Designing a minibinder against cutinase

An asparagine in a surface loop of the target, a fungal cutinase, hydrogen-bonds to the backbone of a 69-residue minibinder. Beside that loop, a target strand pairs with the binder's first strand, and a target helix meets the binder's second helix. All structures and binding effects here come from computation rather than experiment.

Target sequence: MTVLFARGTGEPGNVGILTGPPFFVALAAYMNETRSMSIQGVDYAATTSGFLAGGDPAGAKTMADLINNTLSTCPSTHLTVSGYSQGAQLVHLAMSSLSNTTTSRIKTVVMFGDPKNGTALNGVDASKVMTICDPKDDICKGGDAVLPAHLEYSANAGTAAMFALSGLADVGITSARKISGVDGIVS

Starting binder: MKKLEKLKKELFELLAEEGNINFSIEVKPSKHPKKGRPVNVDFVVSSNGSPELNELMRQVLEEFLDLFQ

Backbone model:
């Protein structure tokens, strides 16, 4: 399995802290030791100006290149493409730049706090896409306000991981798990 | 919970100090599975950063896993 992840605006590194790490852990837990997983963050600037422009163009190119390289080197991999906030904008831009032959080979897409919520991904069947947007998240409504709901998507890590793993052989899908004791999560 | 928040703060501070860091993370079935864990996986963290940074990211992932029920 291969997971590509783009972090949100202002997050450190290439995988951030708020959403990426909880999502990766949920994926690891639900794979239940059945196989290995490779996680690659998207190296991009993650600036406020990139967000306001509809997603960083260089970041979108980097994501598209990672998709092409992954499918070239590992043709049979279960490929999940994912993004949080501006990282979700990158997913939309990358899909628009890729051929339908390439986008049809993506197994699942998961987006958190998507500024383009309600917009279909180019060349990806809607049944392969999960967009997680809290009703109180202004970003998901086309706004630019960073409200508390935009910072709490770690609570959805289990649901996101179950979807991302759907159709993977020898993986049982169980009820969604929760991350205990983290902001926006109740155990 | 306080441990996770402490580790996240330390990770944030070290990332700010080391600059532009690119993580790649491998998740593998553990070579040495332990009883009492809900799942036995190993996180192998690579980056263009220091070994200390990679270990800190690994510890953040482990702590998230310990909280995942």
């Amino acid at each position: 399995m291969t997971v590509l992840f783009a972090r949100g605006t202002g997050e450190p590194g290439n995988v951030g802290i708020l959403t990426g790490p909880p999502f990766f852990v949920a994926l690891a837990a639900y794979m239940n030791e059945t196989r290995s997983m490779s996680i690659q963050g998207v190296d991009y600037a993650a600036t406020t100006s990139g967000f306001l422009a509809g997603g960083d163009p260089a970041g979108a190119k980097t994501m598209a290149d990672l998709i092409n390289n992954t499918l070239s080197t590992c043709p049979s991999t279960h490929l999940t493409v994912s993004g949080y906030s501006q990282g979700a904008q990158l997913v939309h831009l990358a899909m628009s730049s890729l051929s339908n032959t390439t986008t049809s080979r993506i197994k699942t897409v998961v987006m958190f706090g998507d500024p383009k919520n309600g917009t279909a991904l180019n060349g990806v069947d809607a049944s392969k896409v999960m967009t997680i947007c809290d009703p109180k998240d202004d970003i998901c409504k086309g706004g630019d306000a960073v409200l508390p709901a935009h910072l709490e998507y770690s609570a959805n890590a289990g649901t996101a991981a179950m979807f991302a793993l759907s159709g993977l052989a020898d993986v049982g899908i169980t009820s969604a798990r929760k991350i205990s004791g983290v902001d926006g999560i109740v155990s | 919970m306080k441990k996770l928040e402490k580790l996240k703060k330390e990770l944030f501070e070290l990332l700010a100090e080391e600059g532009n860091i690119n993580f790649s993370i491998e998740v593998k079935p553990s070579k040495h599975p332990k009883k009492g864990r809900p799942v036995n996986v190993d996180f192998v963290v690579s980056s263009n950063g220091s070994p200390e940074l990679n270990e800190l990211m690994r510890q953040v992932l482990e702590e998230f896993l310990d909280l995942f029920q």

Each step mutates the binder, starting from the best design so far, and only predicted improvements are carried forward.

Step 1. Problem: Binder Leu11 touches target Ile17, binder Ser24 and Glu26 hydrogen-bond to target Gln40 and Ser38, and binder Phe68 covers a patch including target Ala26, Tyr30 and Ile179. What do L11E, S24E, E26F and F68L do together? Solution: They are predicted to weaken binding greatly. The contact with target Ile17 and both hydrogen bonds disappear, although binder Phe26 lies along the target strand and Leu68 reaches target Ile179 and Ile185. The losses may add up, but no single mutation can be blamed.

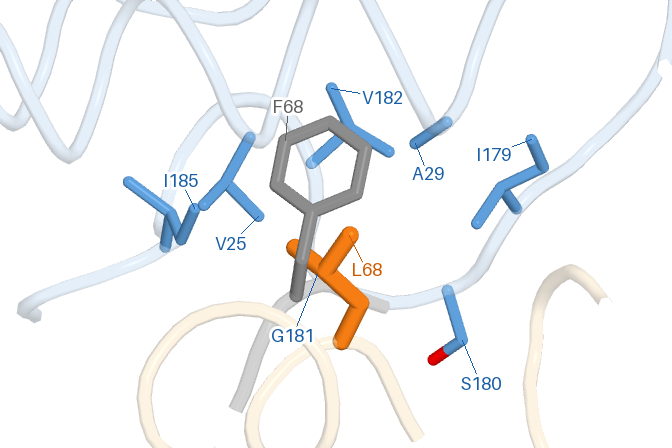
F68L near target Ile179 and Ile185, with the old side chain gray, the new one orange and target residues blue. Dashes in these pictures mark polar contacts in a single prediction; the text counts only contacts that most of the models share.

Step 2. Problem: Binder Lys8, Ser24 and Glu26 meet target Ile17, Gln40 and Ser38, respectively, while binder Phe64 rests against target Pro21, Pro22, Val25 and Ile179. How do K8R, S24M, E26D and F64Y fare? Solution: Predicted binding is about the same. Binder Asp26 keeps its hydrogen bond, Met24 trades one for packing, and Tyr64 stays on the target helix, suggesting that these are workable substitutes as a group.

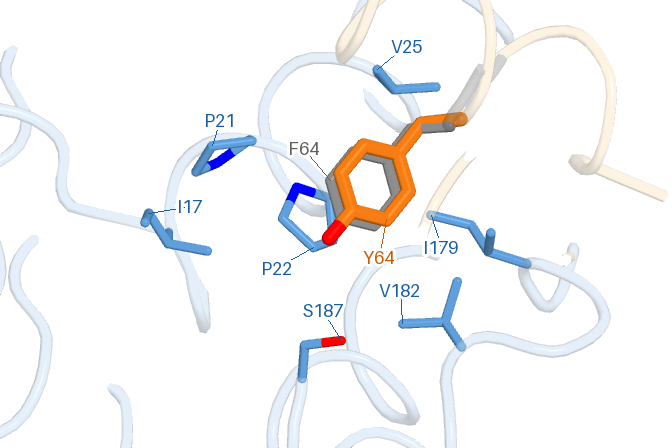
F64Y beside target Pro21, Pro22 and Val25.

Step 3. Problem: Binder Val27, in the first strand, touches target Ala28 and pairs its backbone with target Met37. What follows from V27L? Solution: The variant is predicted to bind more weakly. Leucine additionally reaches target Met31 and Ile39, but binder Ile25 loses its packing against the latter. The longer side chain may crowd its neighbour, and it lacks valine's strand-favoring beta branch.

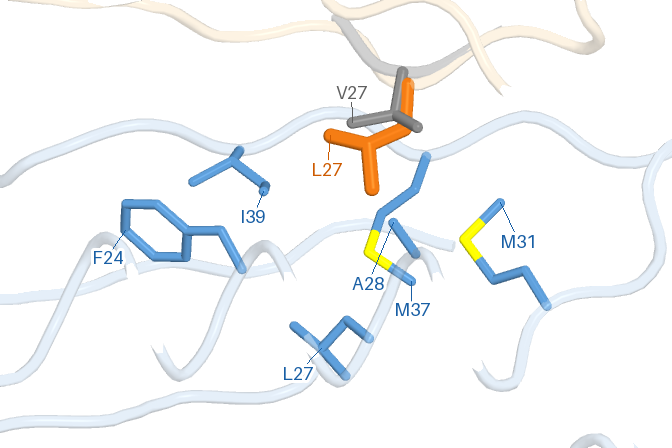
V27L among target Ala28, Met31, Met37 and Ile39.

Step 4. Problem: Binder Lys8 touches target Ile17, binder loop residues Ile21 and Asn40 hydrogen-bond through their backbones to target Asn14 and Glu33, and binder Phe68 lies by target Tyr30. What about K8T, I21Y, N40S and F68Q? Solution: The set is predicted to destabilize the complex severely. Binder Tyr21 loses the backbone bond and Gln68 only grazes the target, while Thr8 and Ser40 stay in contact. Either loss could contribute.

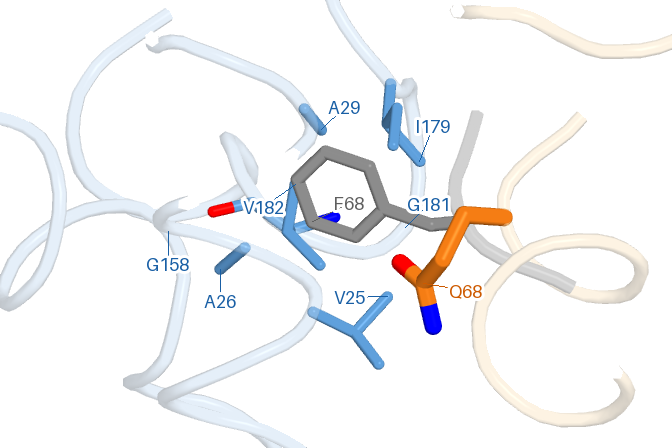
F68Q near target Val25, Gly181 and Val182.

Step 5. Problem: Binder Phe23, in the first strand, leans on target Val15 and makes a backbone hydrogen bond to target Asn14. What does F23Q do? Solution: It is predicted to strengthen binding and is carried forward. Glutamine gives up the packing, but its backbone adds bonds to target Gln40 and Gly41. Neighbouring hydrogen bonds also rearrange, so the benefit may come from how the strand settles.

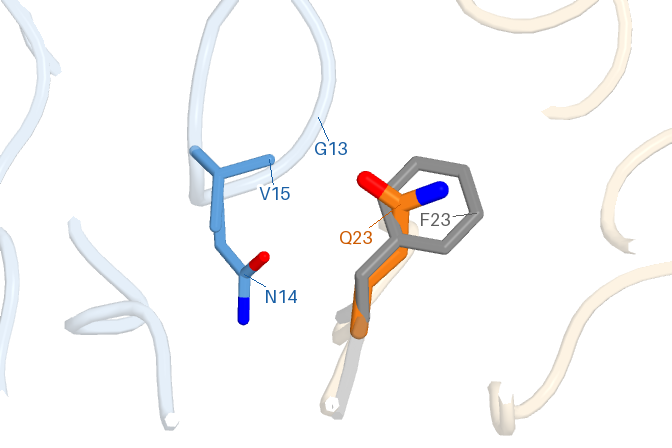
F23Q beside target Gly13, Asn14 and Val15.

Step 6. Problem: Binder loop residue Val39 sits against target Ala29 and Asn32. How does V39I compare? Solution: Predicted binding hardly changes, and valine stays. Isoleucine touches the same residues, so its extra carbon apparently adds little.

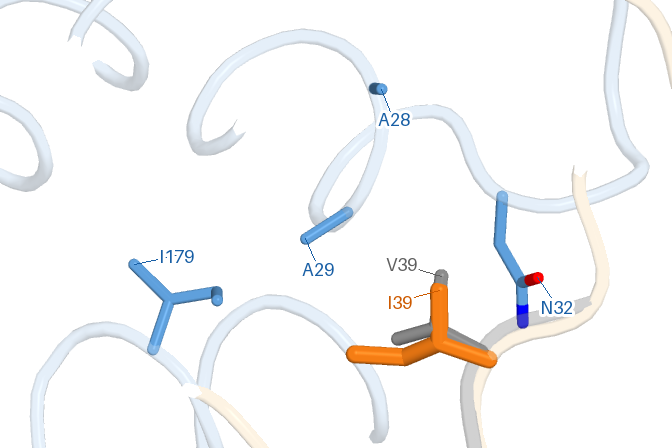
V39I next to target Ala29 and Asn32.

Step 7. Problem: Binder Ile25, in the paired strand, nestles against target Phe24 and Ile39. What happens with I25Y? Solution: This mutation is predicted to weaken binding. Tyrosine keeps the backbone bond to target Ile39 but exchanges target Phe24 for Val15. Its ring probably fits this hydrophobic spot less well than compact isoleucine.

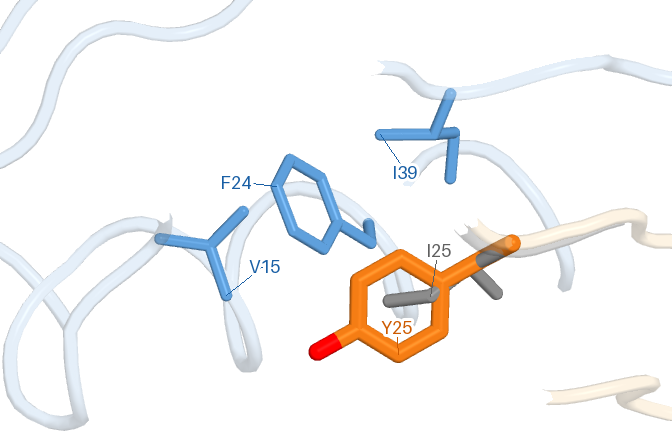
I25Y among target Val15, Phe24 and Ile39.

Step 8. Problem: Binder Asn22 hydrogen-bonds to target Asn14 and Gln40, while binder Val39, Phe64 and Phe68 line the target surface from Pro21 to Asn32. What comes of N22T, V39N, F64I and F68W? Solution: The complex is predicted to be about as stable, so none is kept. Binder Thr22 bonds to target Asp43, binder Asn39 bonds to the target backbone, and binder Ile64 and Trp68 preserve the helix contacts. Lost bonds to target Asn32 may offset any gains.

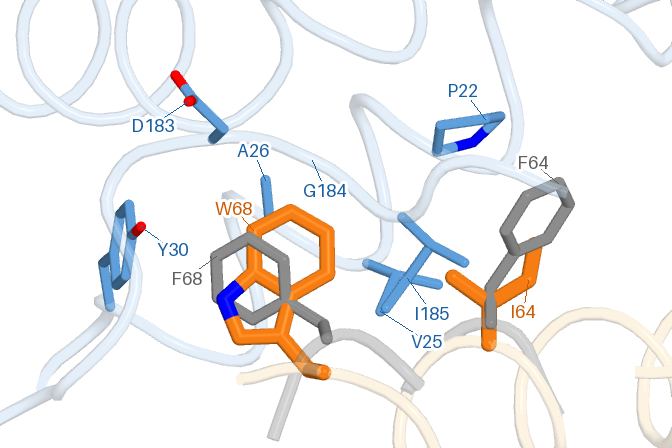
F68W and F64I near target Pro22, Val25, Tyr30 and Ile185.

Step 9. Problem: Binder Phe64, in the second helix, covers target Pro21, Pro22 and Val25. What is the effect of F64M? Solution: The design is predicted to bind more tightly and becomes the best so far. Methionine covers the same residues, and the binder's tail gains backbone bonds to target Lys178 and Ser180. A flexible hydrophobic chain may let the helix sit more comfortably.

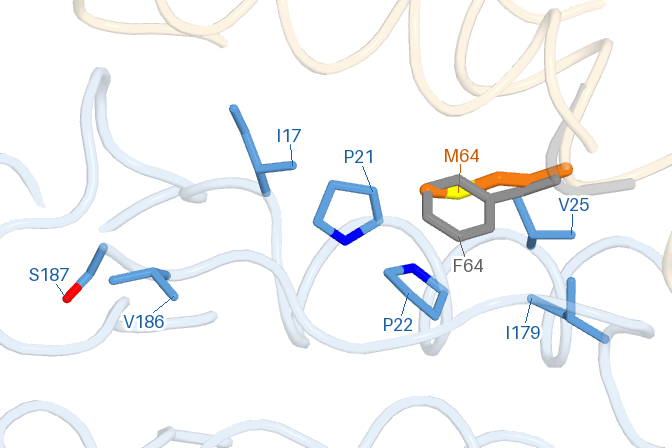
F64M beside target Pro21, Pro22 and Val25.

Step 10. Problem: Binder Phe68, near the end of that helix, spans a broad patch including target Ala26, Ala29, Tyr30 and Ile179. Where does F68A lead? Solution: It is predicted to stabilize the complex and is kept. Alanine touches only target Val182, and the tail's new backbone bonds vanish. The contacts do not explain this gain.

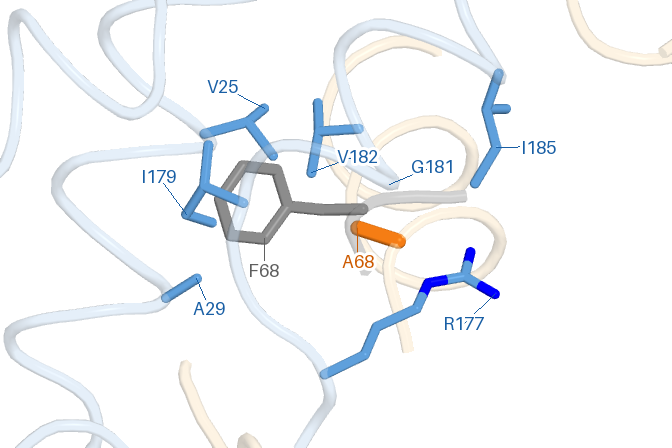
F68A near target Ala29, Ile179 and Val182.

Step 11. Problem: Binder Met64 lies on target Pro21, Pro22 and Val25. How does M64R fare? Solution: The variant is predicted to bind far more weakly. Arginine keeps those contacts and hydrogen-bonds to the backbone of target Val186, while binder Val39 and Asn40 lose hold of target Asn32. Placing a charge against a nonpolar patch is the likely cost.

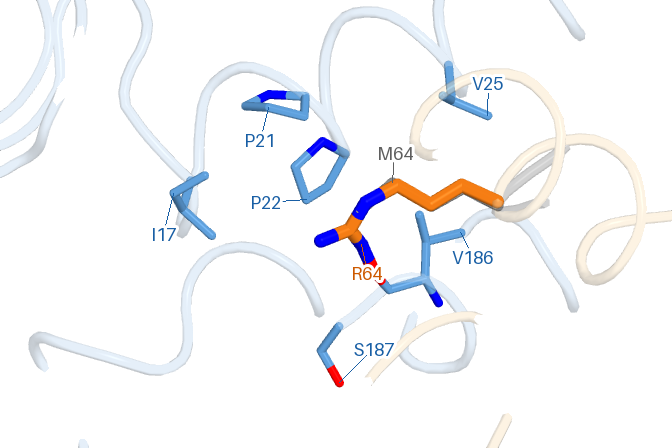
M64R among target Pro21, Pro22, Val25 and Val186.

Step 12. Problem: Binder Leu4, in the first helix, just brushes target Val186. What does L4I do? Solution: Predicted binding is essentially unchanged, and leucine remains. Isoleucine makes no lasting contact, but there was probably little to lose.

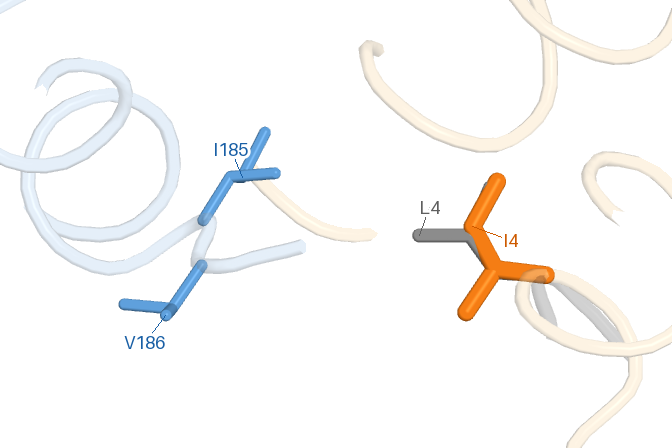
L4I near target Ile185 and Val186.

Step 13. Problem: Binder Lys2 has no lasting contact, and binder Leu15 touches target Pro12 and Gly13. The backbone of binder Gln23 bonds to target Asn14 and Gln40, and binder Lys28 skims target Ser36. What results from K2T, L15I, Q23F and K28Y? Solution: Together they are predicted to strengthen binding, and all are carried forward. Binder Ile15, Phe23 and Tyr28 pack against target Pro12, Val15 and Ser36, respectively, while binder Thr2 stays clear. Binder Asn22 and Ser24 regain bonds to target Asp43 and Gln40. The added strand contacts may help, though no mutation can be credited alone.

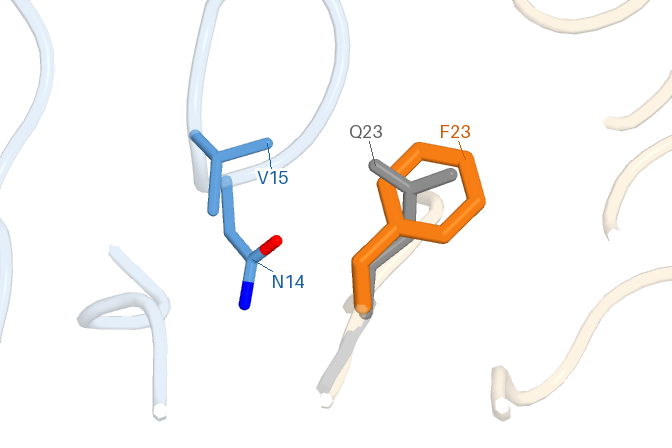
Q23F beside target Asn14 and Val15.

Step 14. Problem: Binder Leu4 now rests against target Val186 and Ser187. What happens with L4W? Solution: It is predicted to destabilize the complex greatly. Tryptophan touches target Ile17 and Val186, while binder Lys8 and Leu61 lose their packing against target Ser187 and Val25. The bulky ring may push both binder helices out of position.

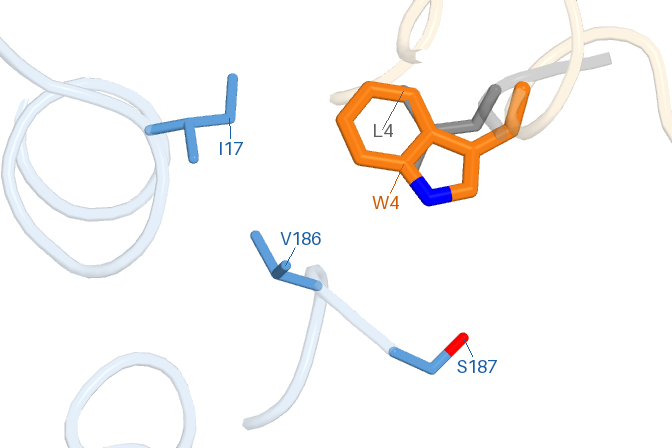
L4W among target Ile17, Val186 and Ser187.

Step 15. Problem: Binder loop residue Pro38 makes a backbone hydrogen bond to target Asn32. How does P38R compare? Solution: The variant is predicted to bind about as tightly and is set aside. Arginine keeps that bond and adds one to the backbone of target Lys178, perhaps only repaying the cost of restraining a long side chain.

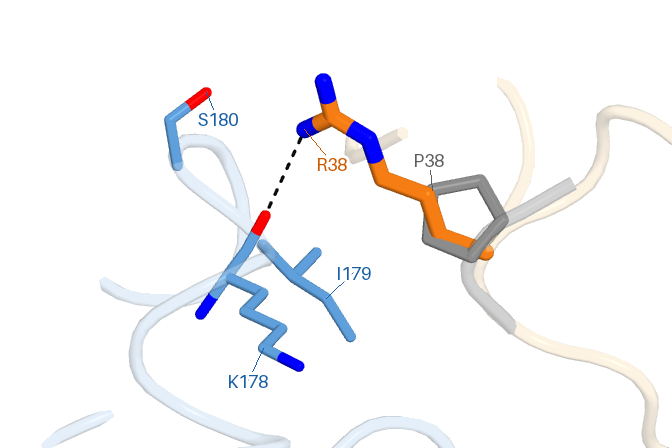
P38R near target Lys178, Ile179 and Ser180.

Step 16. Problem: Binder Phe23 touches target Val15, and its backbone bonds to target Asn14 and Gln40. What follows from F23H? Solution: Predicted binding stays level, so phenylalanine remains. Histidine loses the packing but keeps the backbone bonds, suggesting that they matter more than the ring.

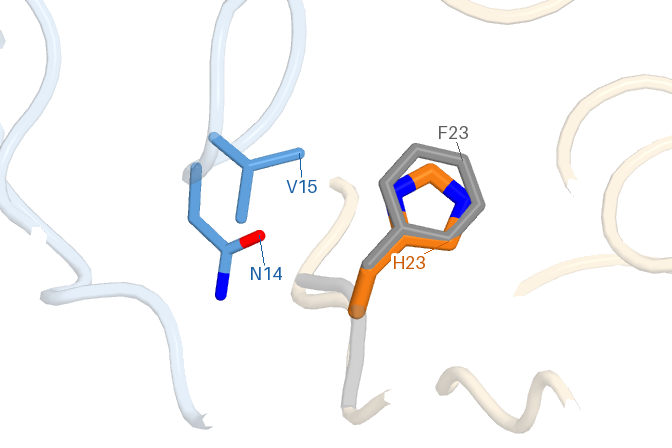
F23H beside target Asn14 and Val15.

The best design overall comes from step 13 and is predicted, with a confidently modelled interface, to bind far more tightly than the start. It carries K2T, L15I, K28Y, F64M and F68A, with position 23 back to phenylalanine.

Final binder: MTKLEKLKKELFELIAEEGNINFSIEVYPSKHPKKGRPVNVDFVVSSNGSPELNELMRQVLEEMLDLAQ

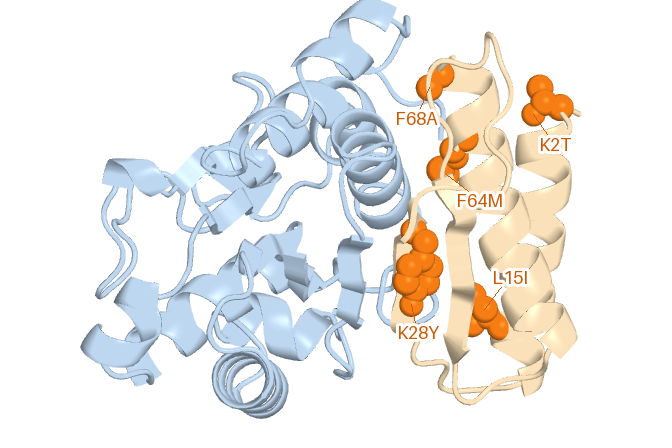
The final complex, with the target pale blue, the binder pale orange and side chains that differ from the start as orange spheres.

The predictions favor a binder whose backbone pairs with target Met37 and Ile39 and hydrogen-bonds to target Asn14 and Asn32. Along the binder's strand, they prefer beta-branched Ile25 and Val27, with Ser24 and Glu26 supplying hydrogen bonds and position 23 accepting polar or aromatic side chains. Over target Pro21, Pro22 and Val25, they favor hydrophobic cover from binder Leu61, Leu65 and a flexible Met64, while binder position 68 does better with alanine than phenylalanine. The binder changes to avoid are arginine at 64, tryptophan at 4 and larger side chains at 25 or 27, even when these offer new contacts.